# Antibody variants against a Jonquetella copper chaperone

The target was a copper chaperone from Jonquetella, possibly just one domain of it.

Target sequence: MGKRVYDVPDMHCEHCKKKIAAALKAAGAGFFGCKVSLEERTVTVSKDEIDVPKVLADTGYTATLRQA

Starting heavy (HC) and light (LC) variable domains, each numbered sequentially: VH: EVQLVESGGGLVQPGGSLRLSCAASGYTSTFLYVHWVRQAPGKGLEWVARVRPSDGSTSYNQKFKGRFTLSVDNSKNTAYLQMNSLRAEDTAVYYCARIGGVWWGQGTLVTVSS VL: DIQMTQSPSSLSASVGDRVTITCRSSQSLYDSTFGNFLHWYQQKPGKAPKLLIYTASKLYSGVPSRFSGSGSGTDFTLTISSLQPEDFATYFCSQTYTDALTFGQGTKVEIK

Predicted structure:
Amino acid sequence: MGKRVYDVPDMHCEHCKKKIAAALKAAGAGFFGCKVSLEERTVTVSKDEIDVPKVLADTGYTATLRQA
Amino acid sequence: EVQLVESGGGLVQPGGSLRLSCAASGYTSTFLYVHWVRQAPGKGLEWVARVRPSDGSTSYNQKFKGRFTLSVDNSKNTAYLQMNSLRAEDTAVYYCARIGGVWWGQGTLVTVSS
Amino acid sequence: DIQMTQSPSSLSASVGDRVTITCRSSQSLYDSTFGNFLHWYQQKPGKAPKLLIYTASKLYSGVPSRFSGSGSGTDFTLTISSLQPEDFATYFCSQTYTDALTFGQGTKVEIK
Repeated sequence: MGKRVYDVPDMHCEHCKKKIAAALKAAGAGFFGCKVSLEERTVTVSKDEIDVPKVLADTGYTATLRQA
Repeated sequence: EVQLVESGGGLVQPGGSLRLSCAASGYTSTFLYVHWVRQAPGKGLEWVARVRPSDGSTSYNQKFKGRFTLSVDNSKNTAYLQMNSLRAEDTAVYYCARIGGVWWGQGTLVTVSS
Repeated sequence: DIQMTQSPSSLSASVGDRVTITCRSSQSLYDSTFGNFLHWYQQKPGKAPKLLIYTASKLYSGVPSRFSGSGSGTDFTLTISSLQPEDFATYFCSQTYTDALTFGQGTKVEIK
């Protein structure tokens, strides 16, 4: 199972996490294979089905793909 | 809210071709996979293929031996299924689906008959 | 390729009955980060499939609580605790572990 991890350094609090999670769910990611971690400041997706950088940019956050 | 509408189905003779369309509305920027799934009369659901609109990459059920080709037109939020060398066993309702099957269109009927 | 096998292929039941449908996959659908990539659908004649349960056990929005899912890895179960008239339909399991959207062959639930 391939996973993609995005670093989201501006996710500093629970409000940020909730906002990011709501945006991802509205874009269709919240049902299958998407995890938002405040502790790690990451968004992890199981597949390349959703444009995480675009969704987060539209909500005011920068997401950078972590290299393997 | 995303709505998916299939079109392009109809009656075709064996050996013929059809192009099916899956148009999305309410979809703005998420680059979701588009799956095609078919269902022959009285039968189960069979995955045909998927395309990723962002780069056009495809994956196919090998059962169809290269007879089917997917493409996208992102300016119209539309994916296409080109079906060639059609056979009677290709008679089915063809659905498009997104988010791994959370959103489905209503289907378009393809009938392959002499 | 992941193969999905449902059991039974059909069943007859009465309103109020408890119904159990199983789905087995040829490979584990479990991921330590996301859980199980196994989903259940209901389909009525002439209609597109409708999602009931996702990730093995989570109820989709608007789905009655009489529907539940269980299992992990390769063995999964859909349960209808008290069958209602509107539940007579065909049920499919599916996997999204791979790029394919692969389905079980279906289980038709008919009125007795």

All structures and binding outcomes here were computed from models, not measured.

## The LC loops and HC CDR1

The first variant changed LC phenylalanine 34 to asparagine and was predicted to be very harmful. This CDR1 ring had lain across the target's Lys3, Gly33, Cys34, Thr44, Val45 and Ser46. With asparagine, the complex could not be modeled reliably, suggesting that a small polar group could not cover this stretch of strands and loops.

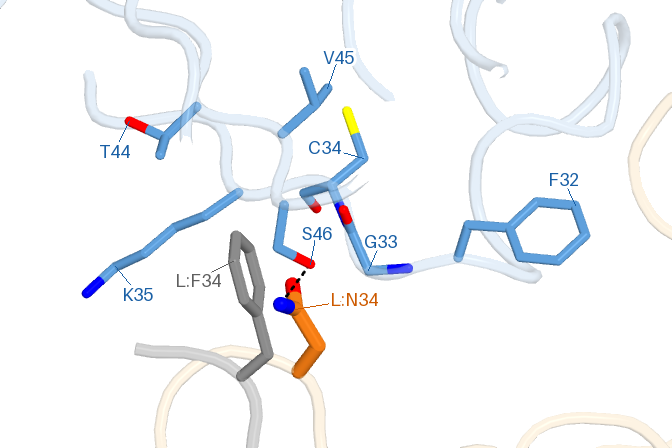
LC phenylalanine 34 to asparagine near target Gly33, Cys34 and Val45, with the old side chain gray, the new one orange and target residues blue. These views use one predicted model apiece and draw its polar contacts as dashes; the discussion ignores those that don't recur across predictions.

Changing LC tyrosine 97 to serine, in CDR3, was predicted to be harmless. Tyrosine had rested on target Met1, whereas serine only grazed target Lys47, so the Met1 contact seemed dispensable.

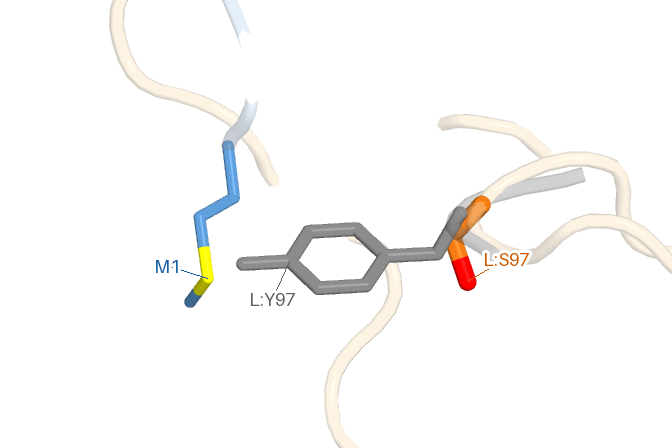
LC tyrosine 97 to serine beside target Met1.

HC phenylalanine 31 to tryptophan also came out harmless in the prediction. This CDR1 position traded packing on target Asp51 for a hydrogen bond to the target's Ala27 backbone. Neighboring HC residues gained contacts while HC Ile99 left target Gly28, and the gains and losses may have canceled.

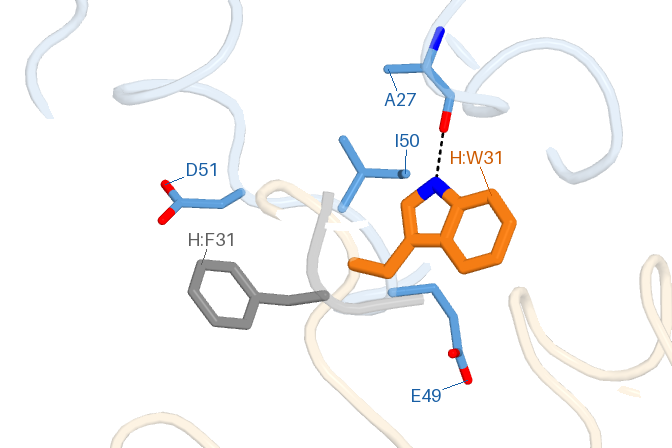
HC phenylalanine 31 to tryptophan near target Ala27 and Asp51.

LC aspartate 31 to tyrosine was predicted to be harmful. The aspartate had formed a salt bridge with target Lys3. Tyrosine packed against that lysine and target Ser46, but LC Thr33 and Phe34 both lost hold of Lys3. Bulk was apparently a poor substitute for complementary charge.

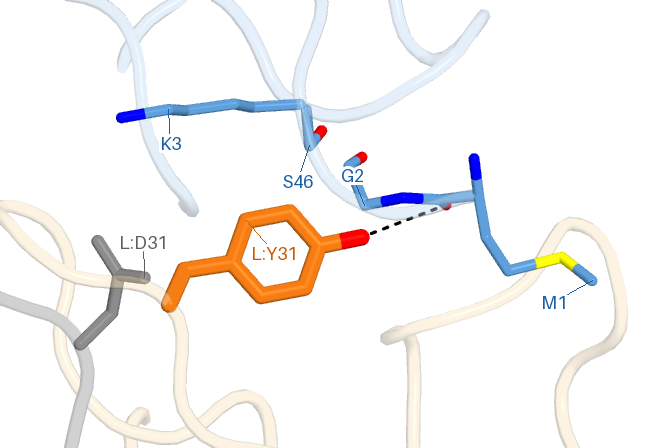
LC aspartate 31 to tyrosine near target Lys3 and Ser46.

Another variant changed LC tyrosine 97 to arginine, which was predicted to be harmless. Arginine merely brushed target Met1, again suggesting that the ring there contributed little.

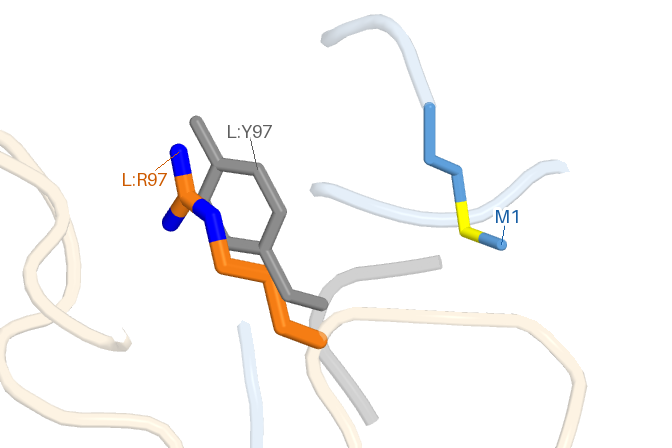
LC tyrosine 97 to arginine beside target Met1.

For HC serine 29 to glutamine, the predicted effect was neutral. Serine had no persistent contact, and the longer glutamine only just reached Asp58 on a target helix. HC Trp103 picked up target Gly28 without evident benefit.

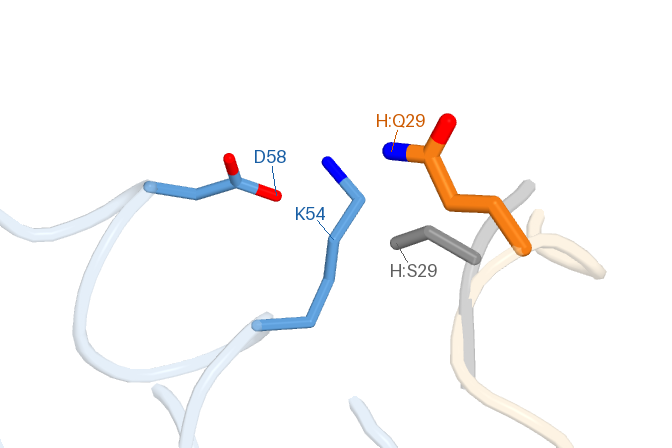
HC serine 29 to glutamine near target Lys54 and Asp58.

## The CDR2 loops and the target's strands

HC aspartate 55 to serine was predicted to be harmless. Neither side chain engaged the target consistently, and the accompanying loss of LC Thr33 packing on target Lys35 was tolerated.

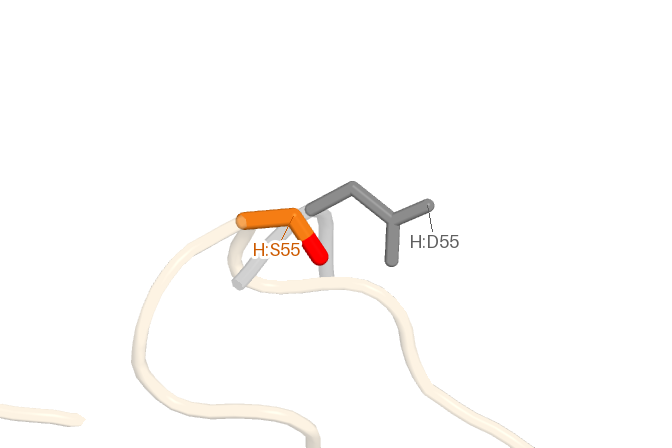
HC aspartate 55 to serine, with no target residue close enough to draw.

Replacing LC phenylalanine 34 with aspartate was predicted to be severely harmful. As with asparagine, no dependable binding arrangement emerged. Despite the nearby target lysines, a negative charge apparently could not replace the ring's broad, nonpolar face.

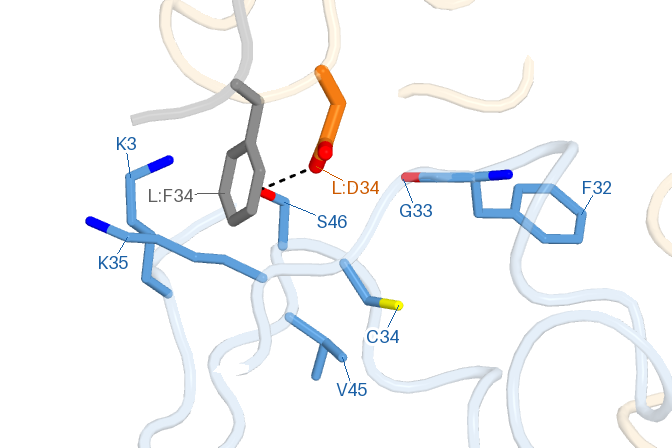
LC phenylalanine 34 to aspartate near target Lys3, Cys34 and Lys35.

LC tyrosine 60 to phenylalanine, in CDR2, was predicted to be harmless. Removing the hydroxyl ended steady packing on target Phe31, but LC Tyr54 and HC Val102 also covered that ring, perhaps making the contact redundant. The starting antibody remained the working design.

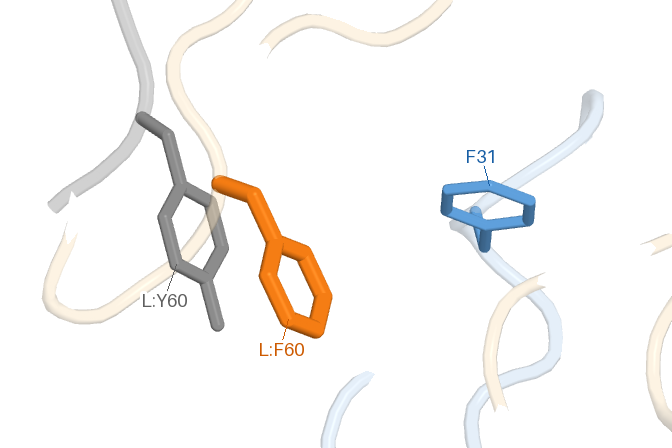
LC tyrosine 60 to phenylalanine beside target Phe31.

## Around the target's Lys47 to Asp51 loop

The next variant combined HC valine 34 to asparagine, HC arginine 52 to lysine, HC glycine 100 to tyrosine and LC aspartate 99 to tyrosine. The set was predicted to be helpful and became the working design.

Where glycine had scarcely reached the target, HC Tyr100 in CDR3 packed on Phe32, Lys47 and Glu49 and hydrogen-bonded to Glu49, plausibly filling empty space. HC Lys52 kept the salt bridge to target Asp48, which also gained a hydrogen bond from HC Tyr33. LC Tyr99 leaned on target Lys47, while HC position 34 still made no steady contact. No single change could be credited from this variant.

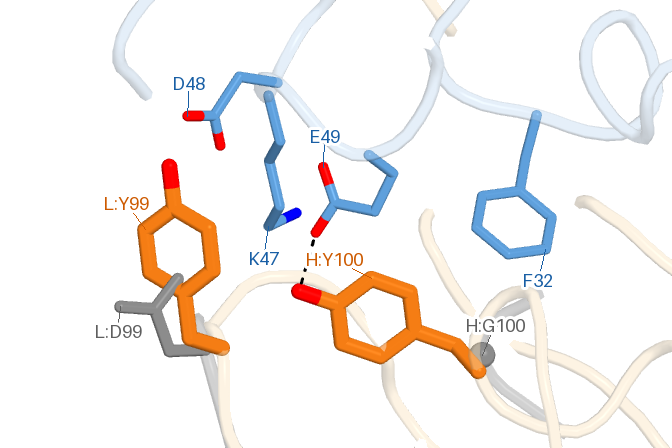
HC glycine 100 to tyrosine and LC aspartate 99 to tyrosine near target Phe32, Lys47 and Glu49.

## The CDR1 loops and HC CDR3

LC threonine 33 to tyrosine was predicted to be harmful. Threonine had hydrogen-bonded to target Lys3, whereas tyrosine bonded to target Lys35 and Thr44 instead. The salt bridge from LC Asp31 to Lys3 also disappeared, so the new bonds probably did not repay the loss of that polar pairing.

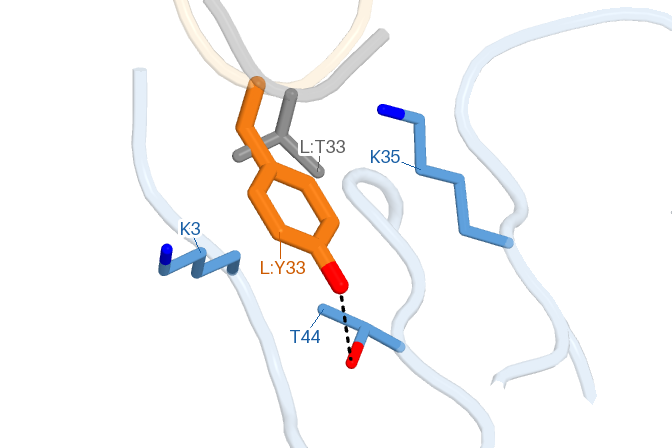
LC threonine 33 to tyrosine near target Lys3, Lys35 and Thr44.

Together, HC serine 29 to isoleucine, HC leucine 32 to valine, LC tyrosine 97 to valine and LC threonine 98 to lysine were predicted to be harmful. HC Leu32 had packed on target Glu49 and Ile50, with a backbone hydrogen bond to Glu49, and the shorter valine kept only glancing contact. LC Val97 left target Met1, and neither HC Ile29 nor LC Lys98 held the target. Since LC position 97 had tolerated other changes, the loss at HC position 32 was a plausible cause, though not an isolated one.

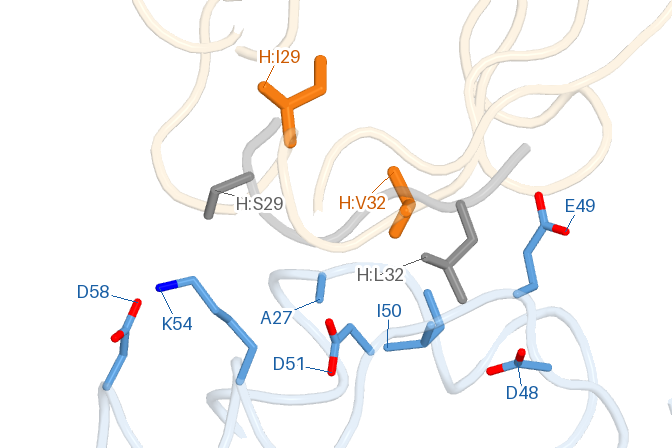
HC leucine 32 to valine and serine 29 to isoleucine near target Glu49, Ile50 and Lys54.

HC isoleucine 99 to alanine was predicted to be helpful and joined the working design. Alanine kept the contact with target Gly28 but gave up Ile50. HC Tyr33 gained a backbone hydrogen bond to target Glu49 as HC Tyr100 lost its bond to that residue. The smaller side chain may have relieved crowding, although the contacts alone did not explain the gain.

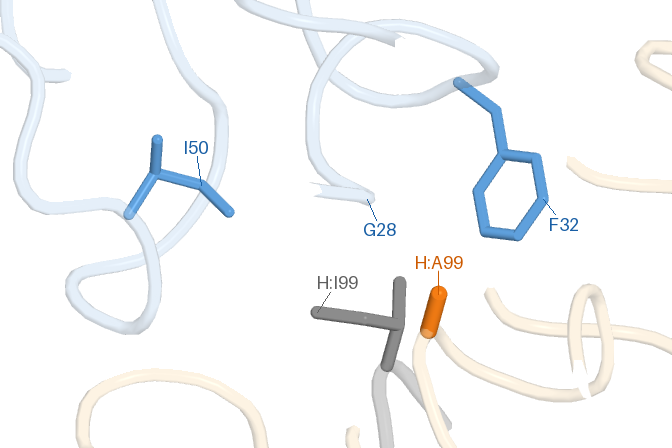
HC isoleucine 99 to alanine near target Gly28 and Ile50.

A variant carrying HC threonine 30 to serine, HC phenylalanine 31 to tyrosine, HC tyrosine 100 to serine and LC threonine 33 to aspartate was predicted to be harmful. New polar contacts did form: HC Tyr31 hydrogen-bonded to target Asp51 and Asp58, HC Ser100 to Glu49, and LC Asp33 made salt bridges with Lys3 and Lys35. HC position 30 stayed out of contact. However, HC Ser100 no longer packed on Glu49, and HC Ala99 and Trp103 both left target Gly28. Lost packing may have outweighed the new bonds, which must compete with water.

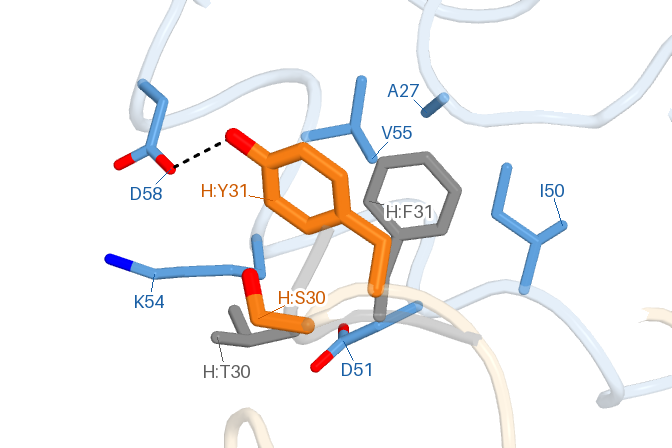
HC phenylalanine 31 to tyrosine and threonine 30 to serine near target Asp51, Lys54 and Asp58, with the old binder overlaid on the new pose.

## Across the target's loops, strands and helices

Returning LC tyrosine 99 to aspartate was predicted to be helpful, and this was carried forward. Packing on target Lys47 faded to a slight touch, while HC Tyr27 gained packing and a hydrogen bond at target Asp58, and HC Phe31 reached Lys54. Aspartate may have suited the nearby positive lysine, or allowed better seating against the helix. The tyrosine had apparently been a passenger in the earlier combination.

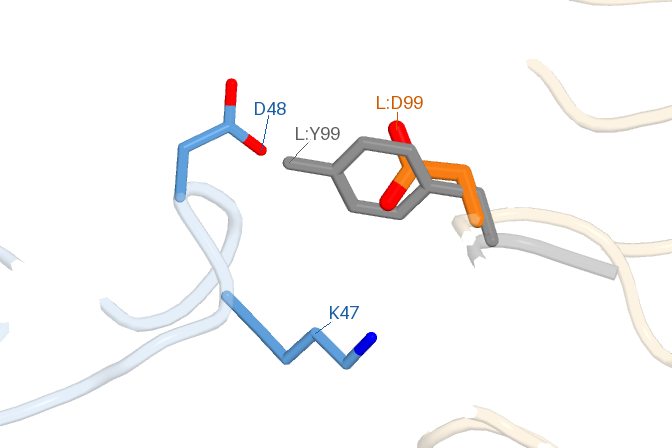
LC tyrosine 99 to aspartate near target Lys47 and Asp48.

Combining HC leucine 32 to valine with LC phenylalanine 34 to tyrosine, phenylalanine 37 to leucine and tyrosine 60 to isoleucine was predicted to be very harmful. The modeling gave no trustworthy complex. The original residues had respectively packed on target Glu49, the strands, Met1 through to the Phe32 and Gly33 patch, and Phe31. With so much disturbed at once, it remained unclear whether LC position 34 could accept tyrosine alone.

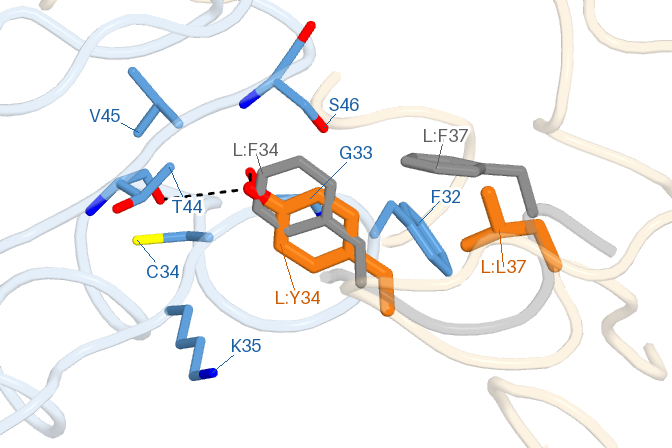
LC phenylalanine 34 to tyrosine and phenylalanine 37 to leucine near target Phe32, Gly33 and Cys34.

Reverting HC lysine 52 to arginine was predicted to be harmful. Arginine kept the salt bridge to target Asp48 and added a hydrogen bond to its backbone, but HC Tyr27 lost target Asp58 and HC Thr28 lost Ala27. The bulkier group may have shifted HC CDR1 off the helices.

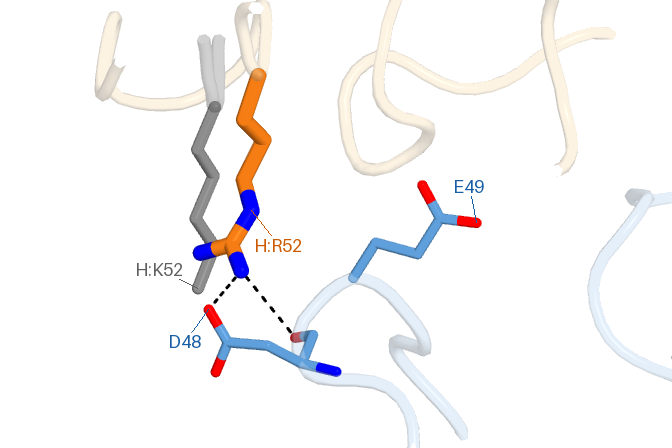
HC lysine 52 to arginine near target Asp48 and Glu49.

HC phenylalanine 31 to threonine, HC alanine 99 to lysine, HC valine 102 to asparagine and LC threonine 33 to glutamine were jointly predicted to be highly harmful. HC Thr31 lost target Lys54, HC Lys99 hardly reached Gly28, and HC Asn102 lost Phe32, although LC Gln33 kept the hydrogen bond to Lys3. HC Tyr27 and Thr28 also left the helices. Replacing nonpolar packing with polar or charged groups was a likely cost, but no change was isolated.

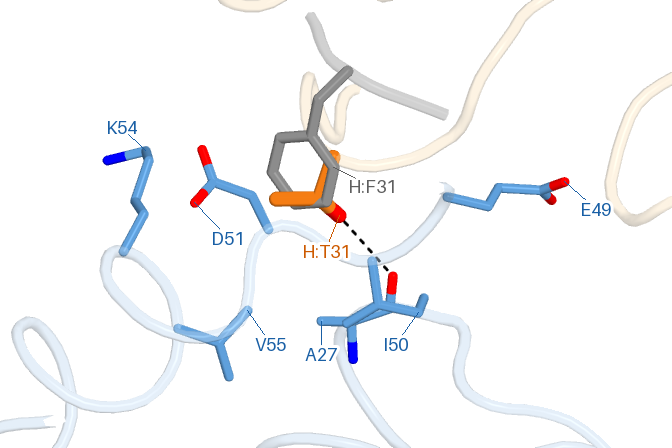
HC phenylalanine 31 to threonine near target Asp51 and Lys54.

## The whole interface

The best design carried HC valine 34 to asparagine, arginine 52 to lysine, isoleucine 99 to alanine and glycine 100 to tyrosine, with the original LC. It had a confidently modeled interface and was predicted to bind far better than the start.

Final sequences: VH: EVQLVESGGGLVQPGGSLRLSCAASGYTSTFLYNHWVRQAPGKGLEWVARVKPSDGSTSYNQKFKGRFTLSVDNSKNTAYLQMNSLRAEDTAVYYCARAYGVWWGQGTLVTVSS VL: DIQMTQSPSSLSASVGDRVTITCRSSQSLYDSTFGNFLHWYQQKPGKAPKLLIYTASKLYSGVPSRFSGSGSGTDFTLTISSLQPEDFATYFCSQTYTDALTFGQGTKVEIK

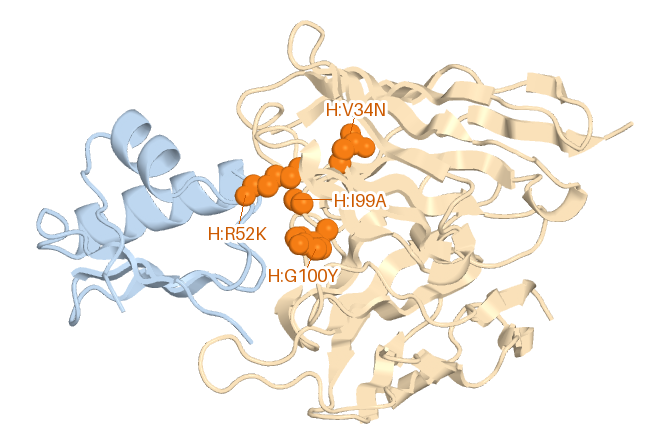
The final complex, with the target pale blue, the binder pale orange and side chains differing from the start as orange spheres.

The predictions favored phenylalanine at LC position 34 over the target's strands, with LC Asp31 and Thr33 holding target Lys3. They preferred lysine to arginine at HC position 52 opposite target Asp48, a small alanine at HC position 99 beside Gly28, and aspartate at LC position 99 near Lys47.

HC Tyr100 and Val102 around the target's Phe31 and Phe32, and HC Leu32 on Glu49, looked worth keeping, though they were only changed in combinations. So did the contacts of HC CDR1 with the helices. LC positions 60 and 97 and HC positions 29 and 55 tolerated the single changes tried. The predictions disfavored small polar residues at LC position 34, bulky rings that disrupted the pairing with target Lys3, and extra hydrogen bonds gained at the expense of packing.